The target is a cysteine dioxygenase family protein from Achromobacter.

Target sequence: MRRELGRVDNWLEWLDEDKRKGEEGTYARHLLHASDDGAFAMMFLVWRPGQFSPVHGHKTWCVYKVLAGELTEEFYACAASGGVRRTGQRARRPGDVTTASAGISQIHRLGNGGEGVAISLHVYGVRAAEISTGVNIVMNELS

Starting minibinder: MPDDSFSLAEEFADLASAARSAGLDSPEEQRRAIDSFVRDFFAEVLRELPDMDPGDRREIRRRVRKYAR

Structure prediction before any mutation:
């Protein structure tokens, strides 16, 4: 019987089962593919409960889709005094696709505020080597 | 910010490794599965995000066309 890998609805099947549990400390990043021409890299991010990114903008365009669990996206805006202020939040559920442009016009903090593991598939418009130097522009939050 | 101390220097063939584990025996079968994965994901992005930044959308359209061949 032929395998089911590569079907459109089966994105998560491309992440080994042992990698779906996440890691201690911070959320896990698993590089999945980097284009030969360096135009983009794709990775799974695995978020245990309580694991959040810093408040950040992005060095490049990016997209992500939630594949399992739920993520909380917190939104921020630049303040006149410098730094950023929280402006709201939204739940991101399996199937949700989201994009952000490069820069600080869209500032957020993404994380798992729920009780189960969440998994998302991300694409960043960078070479794989550039991911190790960061894809985010970290911001200072103001109250 | 994600912790950038994670090493990405190791060989990254996770899609190829997954394809081999699924029983794809030839490099050409593995390549087609990888190309299909990438193409289908970008096609979904274009379908779900019609109002994304035009420059970013144009780049993604170019990638989808490359993988549709």
């Amino acid at each position: 019987m032929r395998r089911e890998l590569g079907r459109v609805d089966n994105w998560l099947e491309w992440l080994d089962e042992d990698k779906r549990k996440g890691e201690e400390g911070t959320y896990a990043r698993h590089l999945l593919h980097a284009s030969d021409d360096g135009a983009f890299a794709m990775m799974f991010l695995v978020w245990r409960p309580g694991q959040f990114s810093p408040v950040h903008g992005h060095k490049t365009w990016c997209v992500y889709k939630v594949l399992a669990g739920e993520l909380t996206e917190e939104f921020y805006a630049c303040a006149a005094s410098g730094g950023v202020r929280r402006t709201g939040q939204r739940a991101r559920r399996p199937g949700d696709v989201t994009t952000a442009s490069a820069g600080i016009s869209q500032i957020h903090r993404l994380g798992n505020g729920g009780e189960g593991v969440a998994i998302s598939l991300h694409v960043y418009g960078v070479r794989a080597a550039e991911i190790s130097t960061g894809v985010n522009i970290v911001m200072n939050e103001l109250s | 910010m994600p912790d950038d101390s994670f090493s990405l220097a190791e060989e990254f063939a996770d899609l190829a490794s997954a394809a081999r584990s699924a029983g794809l025996d030839s490099p050409e079968e593995q390549r087609r599965a990888i190309d299909s994965f990438v193409r289908d994901f970008f096609a979904e992005v274009l379908r779900e995000l019609p109002d994304m930044d035009p420059g970013d959308r144009r780049e993604i359209r170019r990638r989808v066309r490359k993988y549709a061949r």

Nothing here was measured experimentally; the structures and binding effects are all computational predictions.

Problem: If A18Q, S36R and I60F were the only differences from the parent (the best design so far), would predicted binding stay the same?

Solution: Yes, roughly, so the parent stays. Binder Q18 rests against target W14, which alanine only grazed, and R36 remains peripheral. F60 extends from target W61 to V63 and T99. The pose shifts, however, and binder L49 leaves target V97 and T98, so gains and losses may cancel.

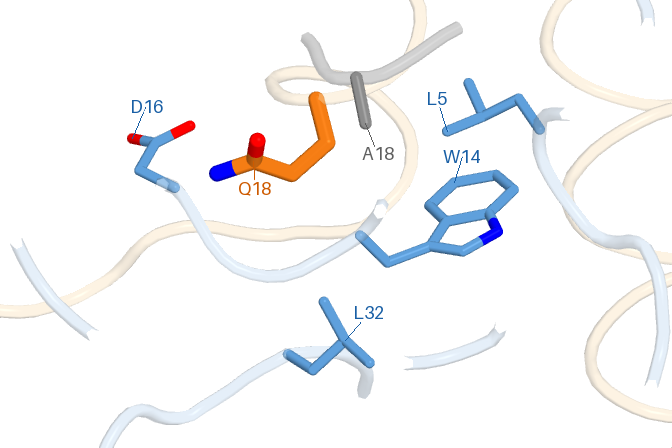
A18Q near target W14 and D16, with the old side chain gray, the new one orange and target residues blue. Here and below, any dashes link polar atoms that lie close in one sampled model; the text goes by what most predictions agree on, which may be fewer bonds.

Problem: Is A18Q alone positive, negative or null for predicted affinity?

Solution: Null, most likely, and it is not kept. The glutamine lies against target W14 and hydrogen-bonds to target D16. An exposed hydrogen bond competes with water, which may limit its value here.

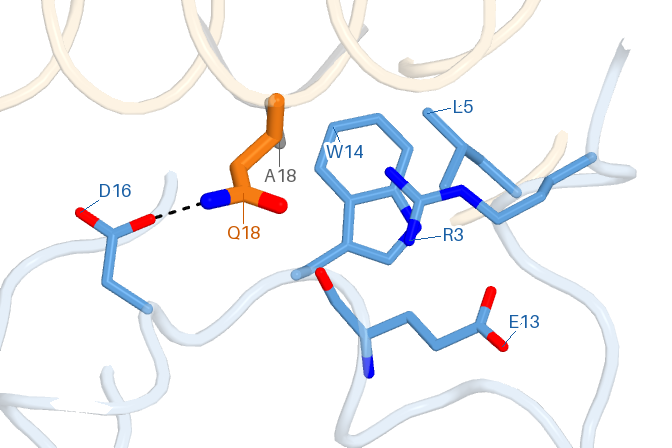
A18Q with target E13, W14 and D16.

Problem: How does the S36R variant bind compared with the parent?

Solution: About as well, by prediction, so the parent stands. Serine skims target G6, and the much longer arginine only brushes L5 and G6, apparently finding little to hold.

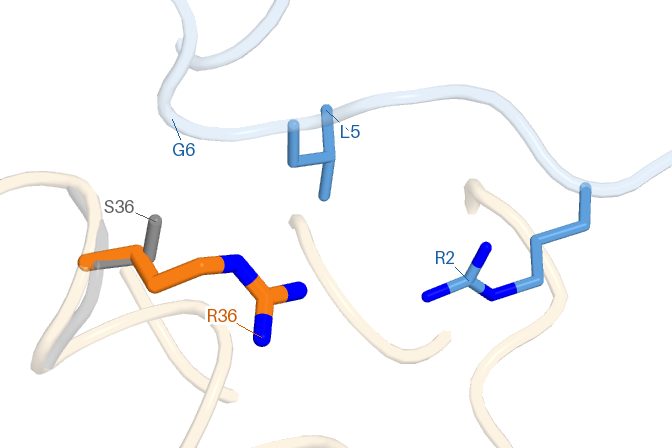
S36R with target R2, L5 and G6.

Problem: Do D4E, A18L and E59R push affinity up or down?

Solution: Down, the prediction says, and they are dropped. Binder position 4, previously unengaged, gains a salt bridge to target R29 and hydrogen bonds to Y27, G134 and N136. L18 meets target W14 and D16, while R59 stays against target W61. These contacts do not explain the loss.

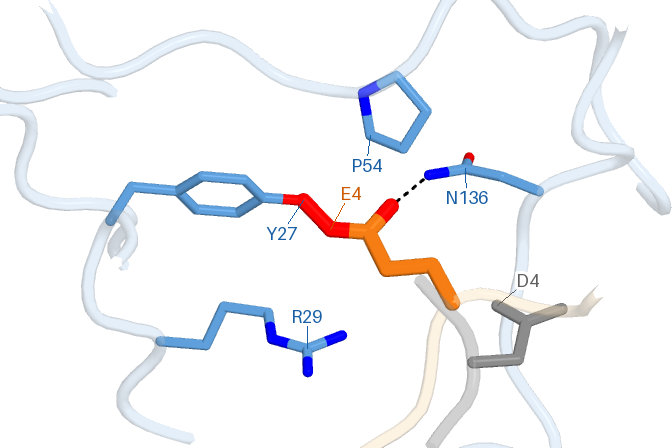
D4E near target Y27, R29 and N136, with the old binder laid onto the new pose.

Problem: What's the verdict on F37Q?

Solution: Neutral: predicted binding is about unchanged, and the parent stays. Binder F37, in the second helix, sits among target W11, W14, L32, M42 and L121. In a shifted pose, glutamine keeps W11 and hydrogen-bonds to W14 and the V8 backbone. Polar bonds seem to make up for the lost hydrophobic packing.

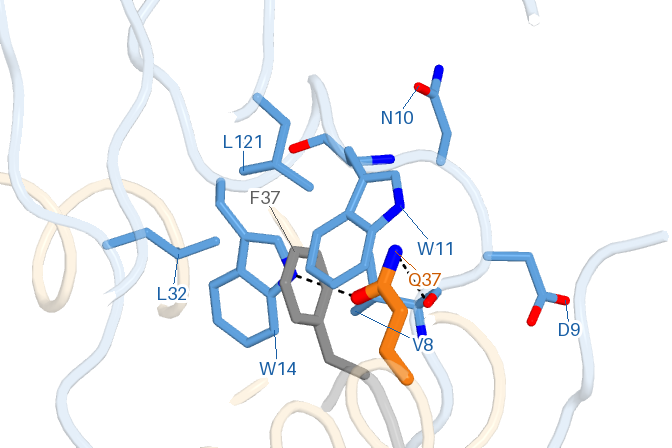
F37Q with target V8, W11, W14, L32 and L121.

Problem: Would predicted binding stay the same with L8N, F42Y and E48D?

Solution: No, it would fall sharply, so the variant is discarded. It has no reliable pose. In the parent, binder L8 touches target I131, F42 touches F40 and V123, and E48 touches V97. Added polarity or shorter reach could spoil these hydrophobic contacts, but no single change can be blamed.

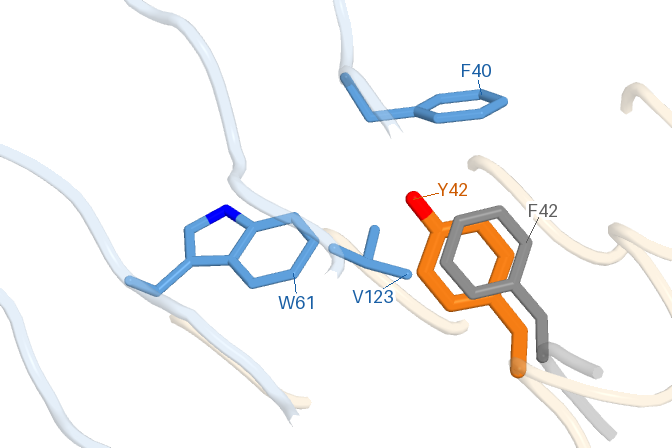
F42Y with target F40, W61 and V123.

Problem: How does V45R rate for predicted affinity: positive, negative or null?

Solution: Strongly negative, and it is rejected. Binder V45 sits against target V63, on a hydrophobic sheet surface. With arginine the model finds no convincing placement, probably because a long, charged side chain cannot be buried there.

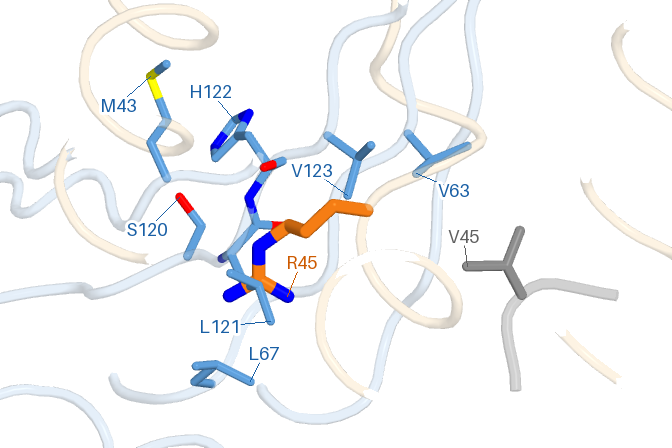
V45R laid onto the earlier design's pose, near target V63, L121 and V123.

Problem: How does the variant with D14S, A22L and I60F compare with the parent?

Solution: It is predicted to bind more tightly and becomes the new parent. As the pose shifts, binder position 22 trades target L5 for R3, V8, E13 and W14. F60 adds target V63 to W61, while S14 only skims target D16 and K19. The larger hydrophobic side chains plausibly help, though none of the changes is tested alone.

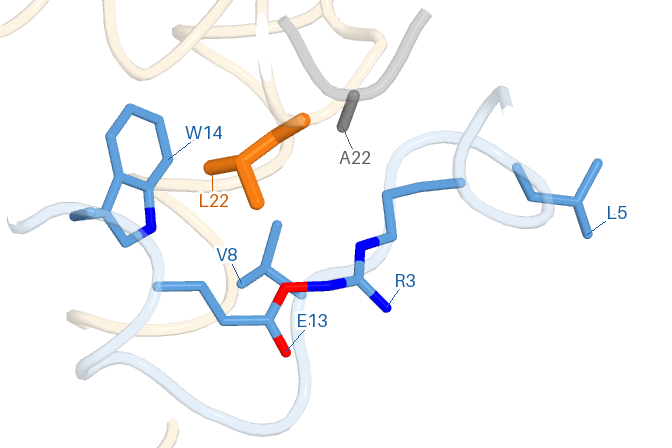
A22L with target R3, V8, E13 and W14.

Problem: Which way do P2A, D25L and F41P move affinity?

Solution: Far down in the prediction, so the parent stays. No dependable pose emerges. Binder P2 has no steady partner, but D25L removes a salt bridge to target R2, and F41P removes the ring covering target M42, V63, L121 and V123. Proline also disrupts helices, making F41P the leading suspect.

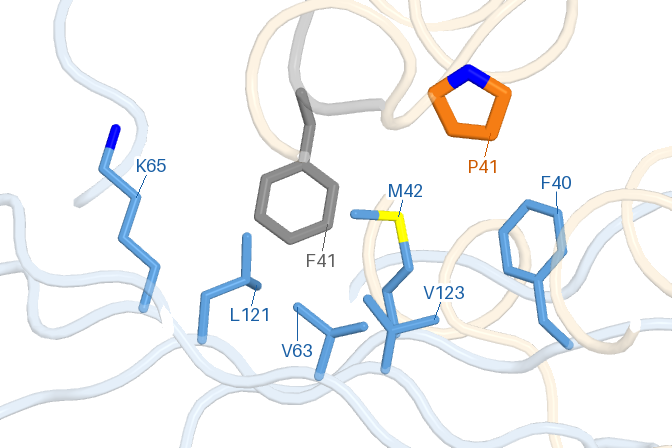
F41P laid onto the earlier design's pose, near target M42, V63, L121 and V123.

Problem: What's the verdict on L15A, D25G and F60I?

Solution: Very unfavourable, with much weaker predicted binding, and none is kept. Binder position 15 loses its hold on target L31 and L32, position 25 its salt bridge to R2, and position 60 its reach to V63. The pose shifts, perhaps because several supports go at once.

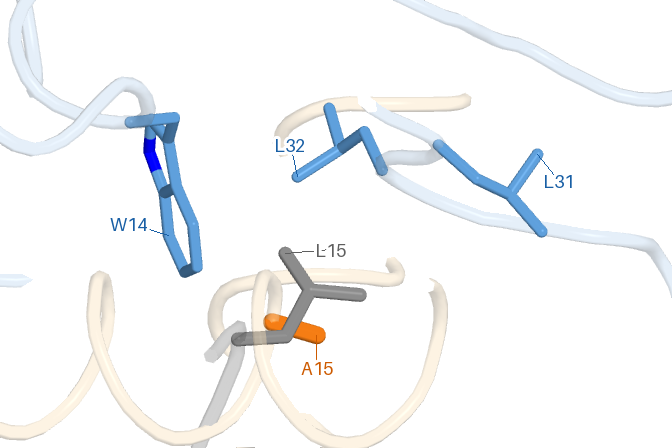
L15A with target W14, L31 and L32.

Problem: With E11H, L22P and E29Q, would predicted binding hold steady?

Solution: No, it would drop steeply, and the parent remains. The variant has no trustworthy pose. In the parent, binder E11 hydrogen-bonds to the target L31 backbone, E29 pairs with target R2, and L22 fills the patch beside target W14. Proline may also distort the first helix, but the effects cannot be separated.

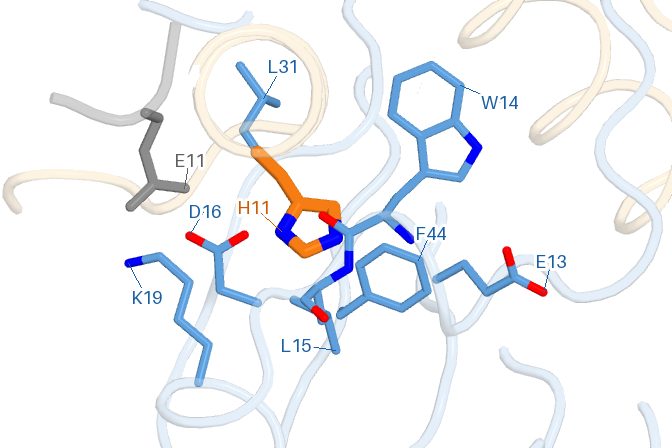
E11H laid onto the earlier design's pose, near target W14, K19 and L31.

Problem: On the current parent, is A18Q positive, negative or null for predicted affinity?

Solution: Positive, most likely, and it is carried forward. Alanine touches target W14, whereas glutamine also reaches D16 and hydrogen-bonds to the E13 backbone. The same change was neutral earlier, so the pose that came with D14S, A22L and I60F probably positions the amide better.

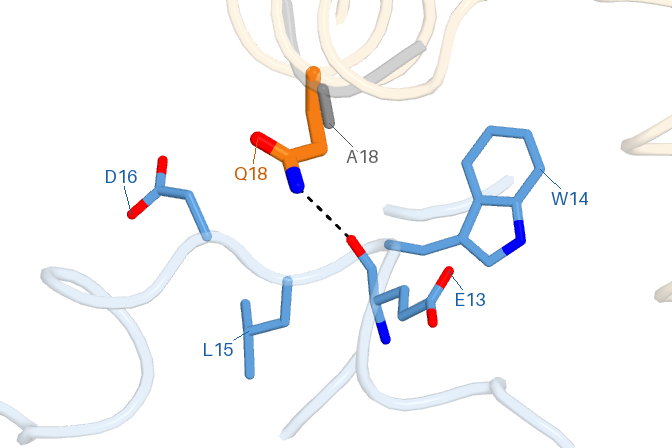
A18Q with target E13, W14, L15 and D16.

Problem: How well does the L49H variant bind relative to the parent?

Solution: Far more weakly, by prediction, so leucine stays. In this binder loop, leucine just grazes target T99, while histidine touches V97 and T99 and hydrogen-bonds to the V97 backbone. But the pose shifts, and binder F37 loses target L32 and L121. The local gain may cost a better fit elsewhere.

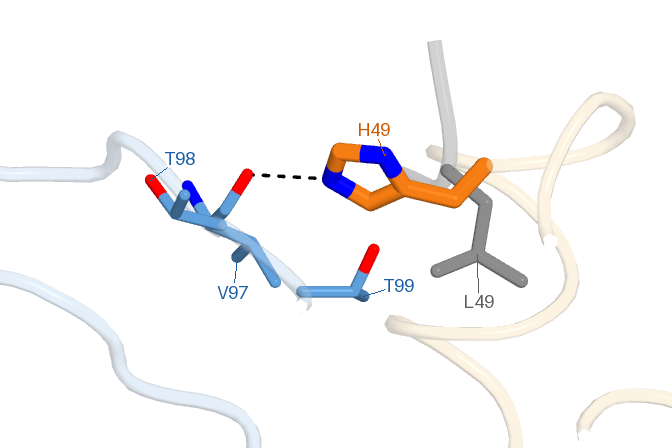
L49H with target V97, T98 and T99.

Problem: Do F6N, F37Q and L49H together raise or lower affinity?

Solution: They are predicted to lower it and are not adopted. Binder position 6 loses its packing against target R29 and I131. Q37 hydrogen-bonds to target V8 and W14, and H49 again binds the V97 backbone in a shifted pose. L49H was harmful alone, so it probably contributes, although this combination suffers less.

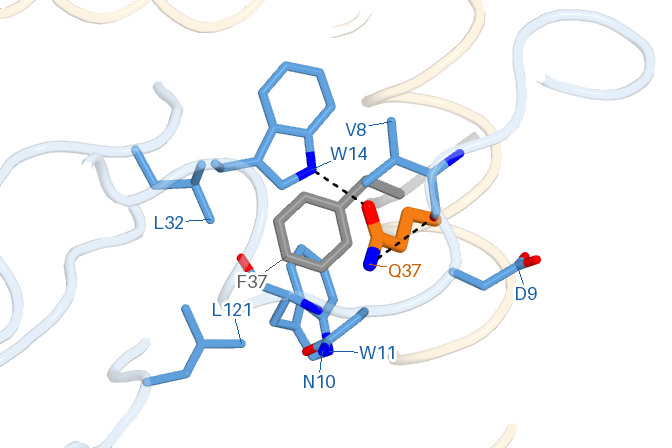
F37Q with target V8, W11, W14 and L32.

Problem: What's the verdict on A19G?

Solution: Very unfavourable: predicted binding is much weaker, and alanine stays. Binder A19 sets its methyl group against target W14. Glycine loses that contact and the pose moves. Its flexibility may also loosen the first helix.

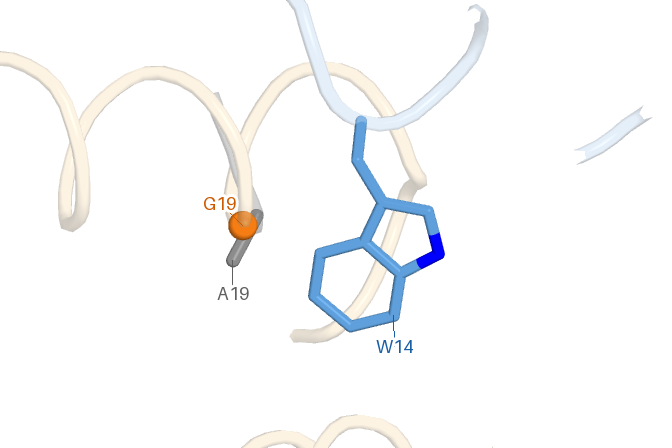
A19G with target W14.

Problem: If only L22M, S36R and F37Q differed from the parent, would predicted binding be the same?

Solution: No, it would increase, and this variant becomes the parent. Binder M22 keeps target E13 and W14, adds V8, and makes a backbone hydrogen bond with R3. R36 lies against target R7 despite their like charges. Q37 gives up target L32 and L121 but touches V8 and hydrogen-bonds to W14. S36R and F37Q were each neutral on the starting design, so the gain may come from methionine, the combination or the altered background.

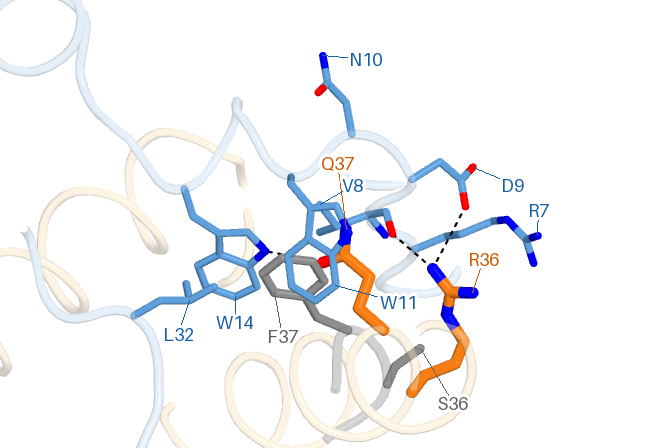
F37Q and S36R with target R7, V8, W11 and W14.

Problem: Are S5D, F6N and R63L positive, negative or null for predicted affinity?

Solution: Negative, most likely, and they are set aside. Binder position 5 makes no steady contact either way, and L63 adds target F40 to W61. N6 loses the ring's contacts with target L31 and M43. Both variants carrying F6N fare worse, which suggests, without isolating it, that the phenylalanine matters.

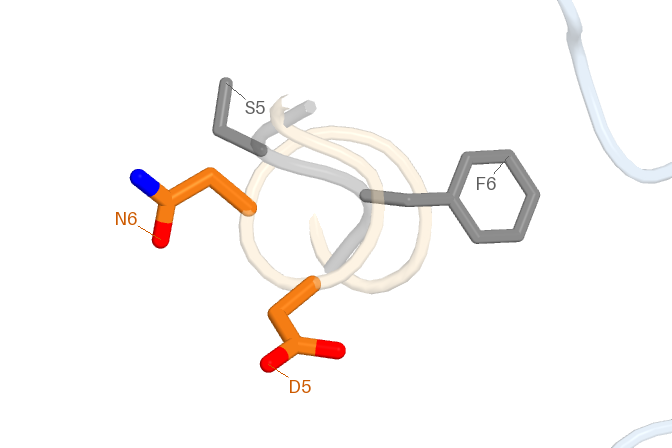
F6N and S5D, with the old binder laid onto the new pose and no target residue close enough to draw.

Problem: How does the variant with E11V, S17R and R63L bind compared with the parent?

Solution: Much the same, by prediction, so the parent stays. Binder V11 still touches target L31 but cannot hydrogen-bond to its backbone. The previously unengaged position 17 gains a salt bridge to target D16, though close to positive K19. L63 swaps target W61 for F40. These trades seem to balance.

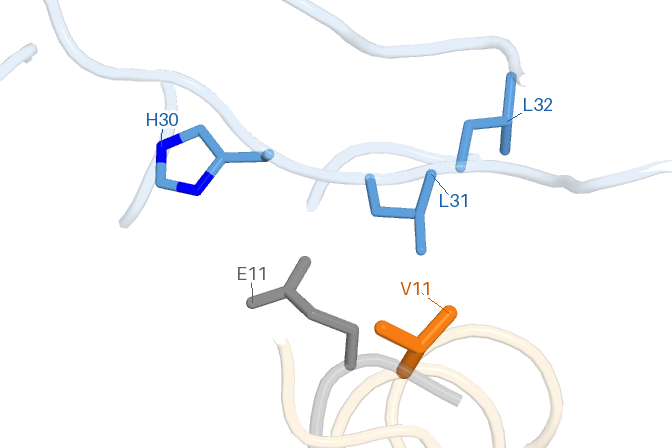
E11V with target H30, L31 and L32.

The best design overall carries D14S, A18Q, A22M, S36R, F37Q and I60F, and is predicted to bind far better than the start, with a confidently modelled interface.

Final sequence: MPDDSFSLAEEFASLASQARSMGLDSPEEQRRAIDRQVRDFFAEVLRELPDMDPGDRREFRRRVRKYAR

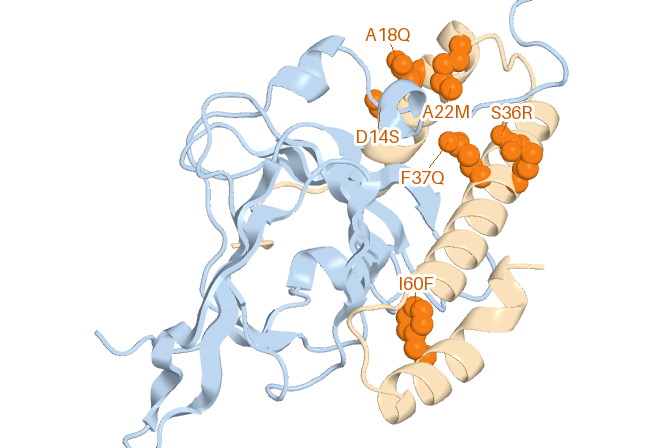
The final complex, with the target pale blue, the binder pale orange and side chains that differ from the start as orange spheres.

The predictions favor a hydrophobic centre on the target's sheet. Binder F41 covers target M42, V63, L121 and V123, with compact V45 beside it, while binder F42 and F60 lay aromatic rings against target W61. Binder F6, F12 and L15 supply hydrophobic cover for target L31 and L32.

Around target W14, they favor a close fit of mixed chemistry: alanine at binder position 19, leucine or methionine at 22, and glutamine at 18 once the pose lets it reach the target E13 backbone. Position 37 accepts either an aromatic ring or a hydrogen-bonding glutamine. Charged binder residues suit the rim, where D51 pairs with target R90 and R92, and K66 with target D37.

The predictions disfavor arginine at binder position 45, glycine at 19 and histidine at 49. With less certainty, since these came in combinations, they also argue against proline in the helices and against shrinking the hydrophobic side chains at 6, 15 and 60. An extra hydrogen bond or salt bridge does not by itself promise better predicted binding.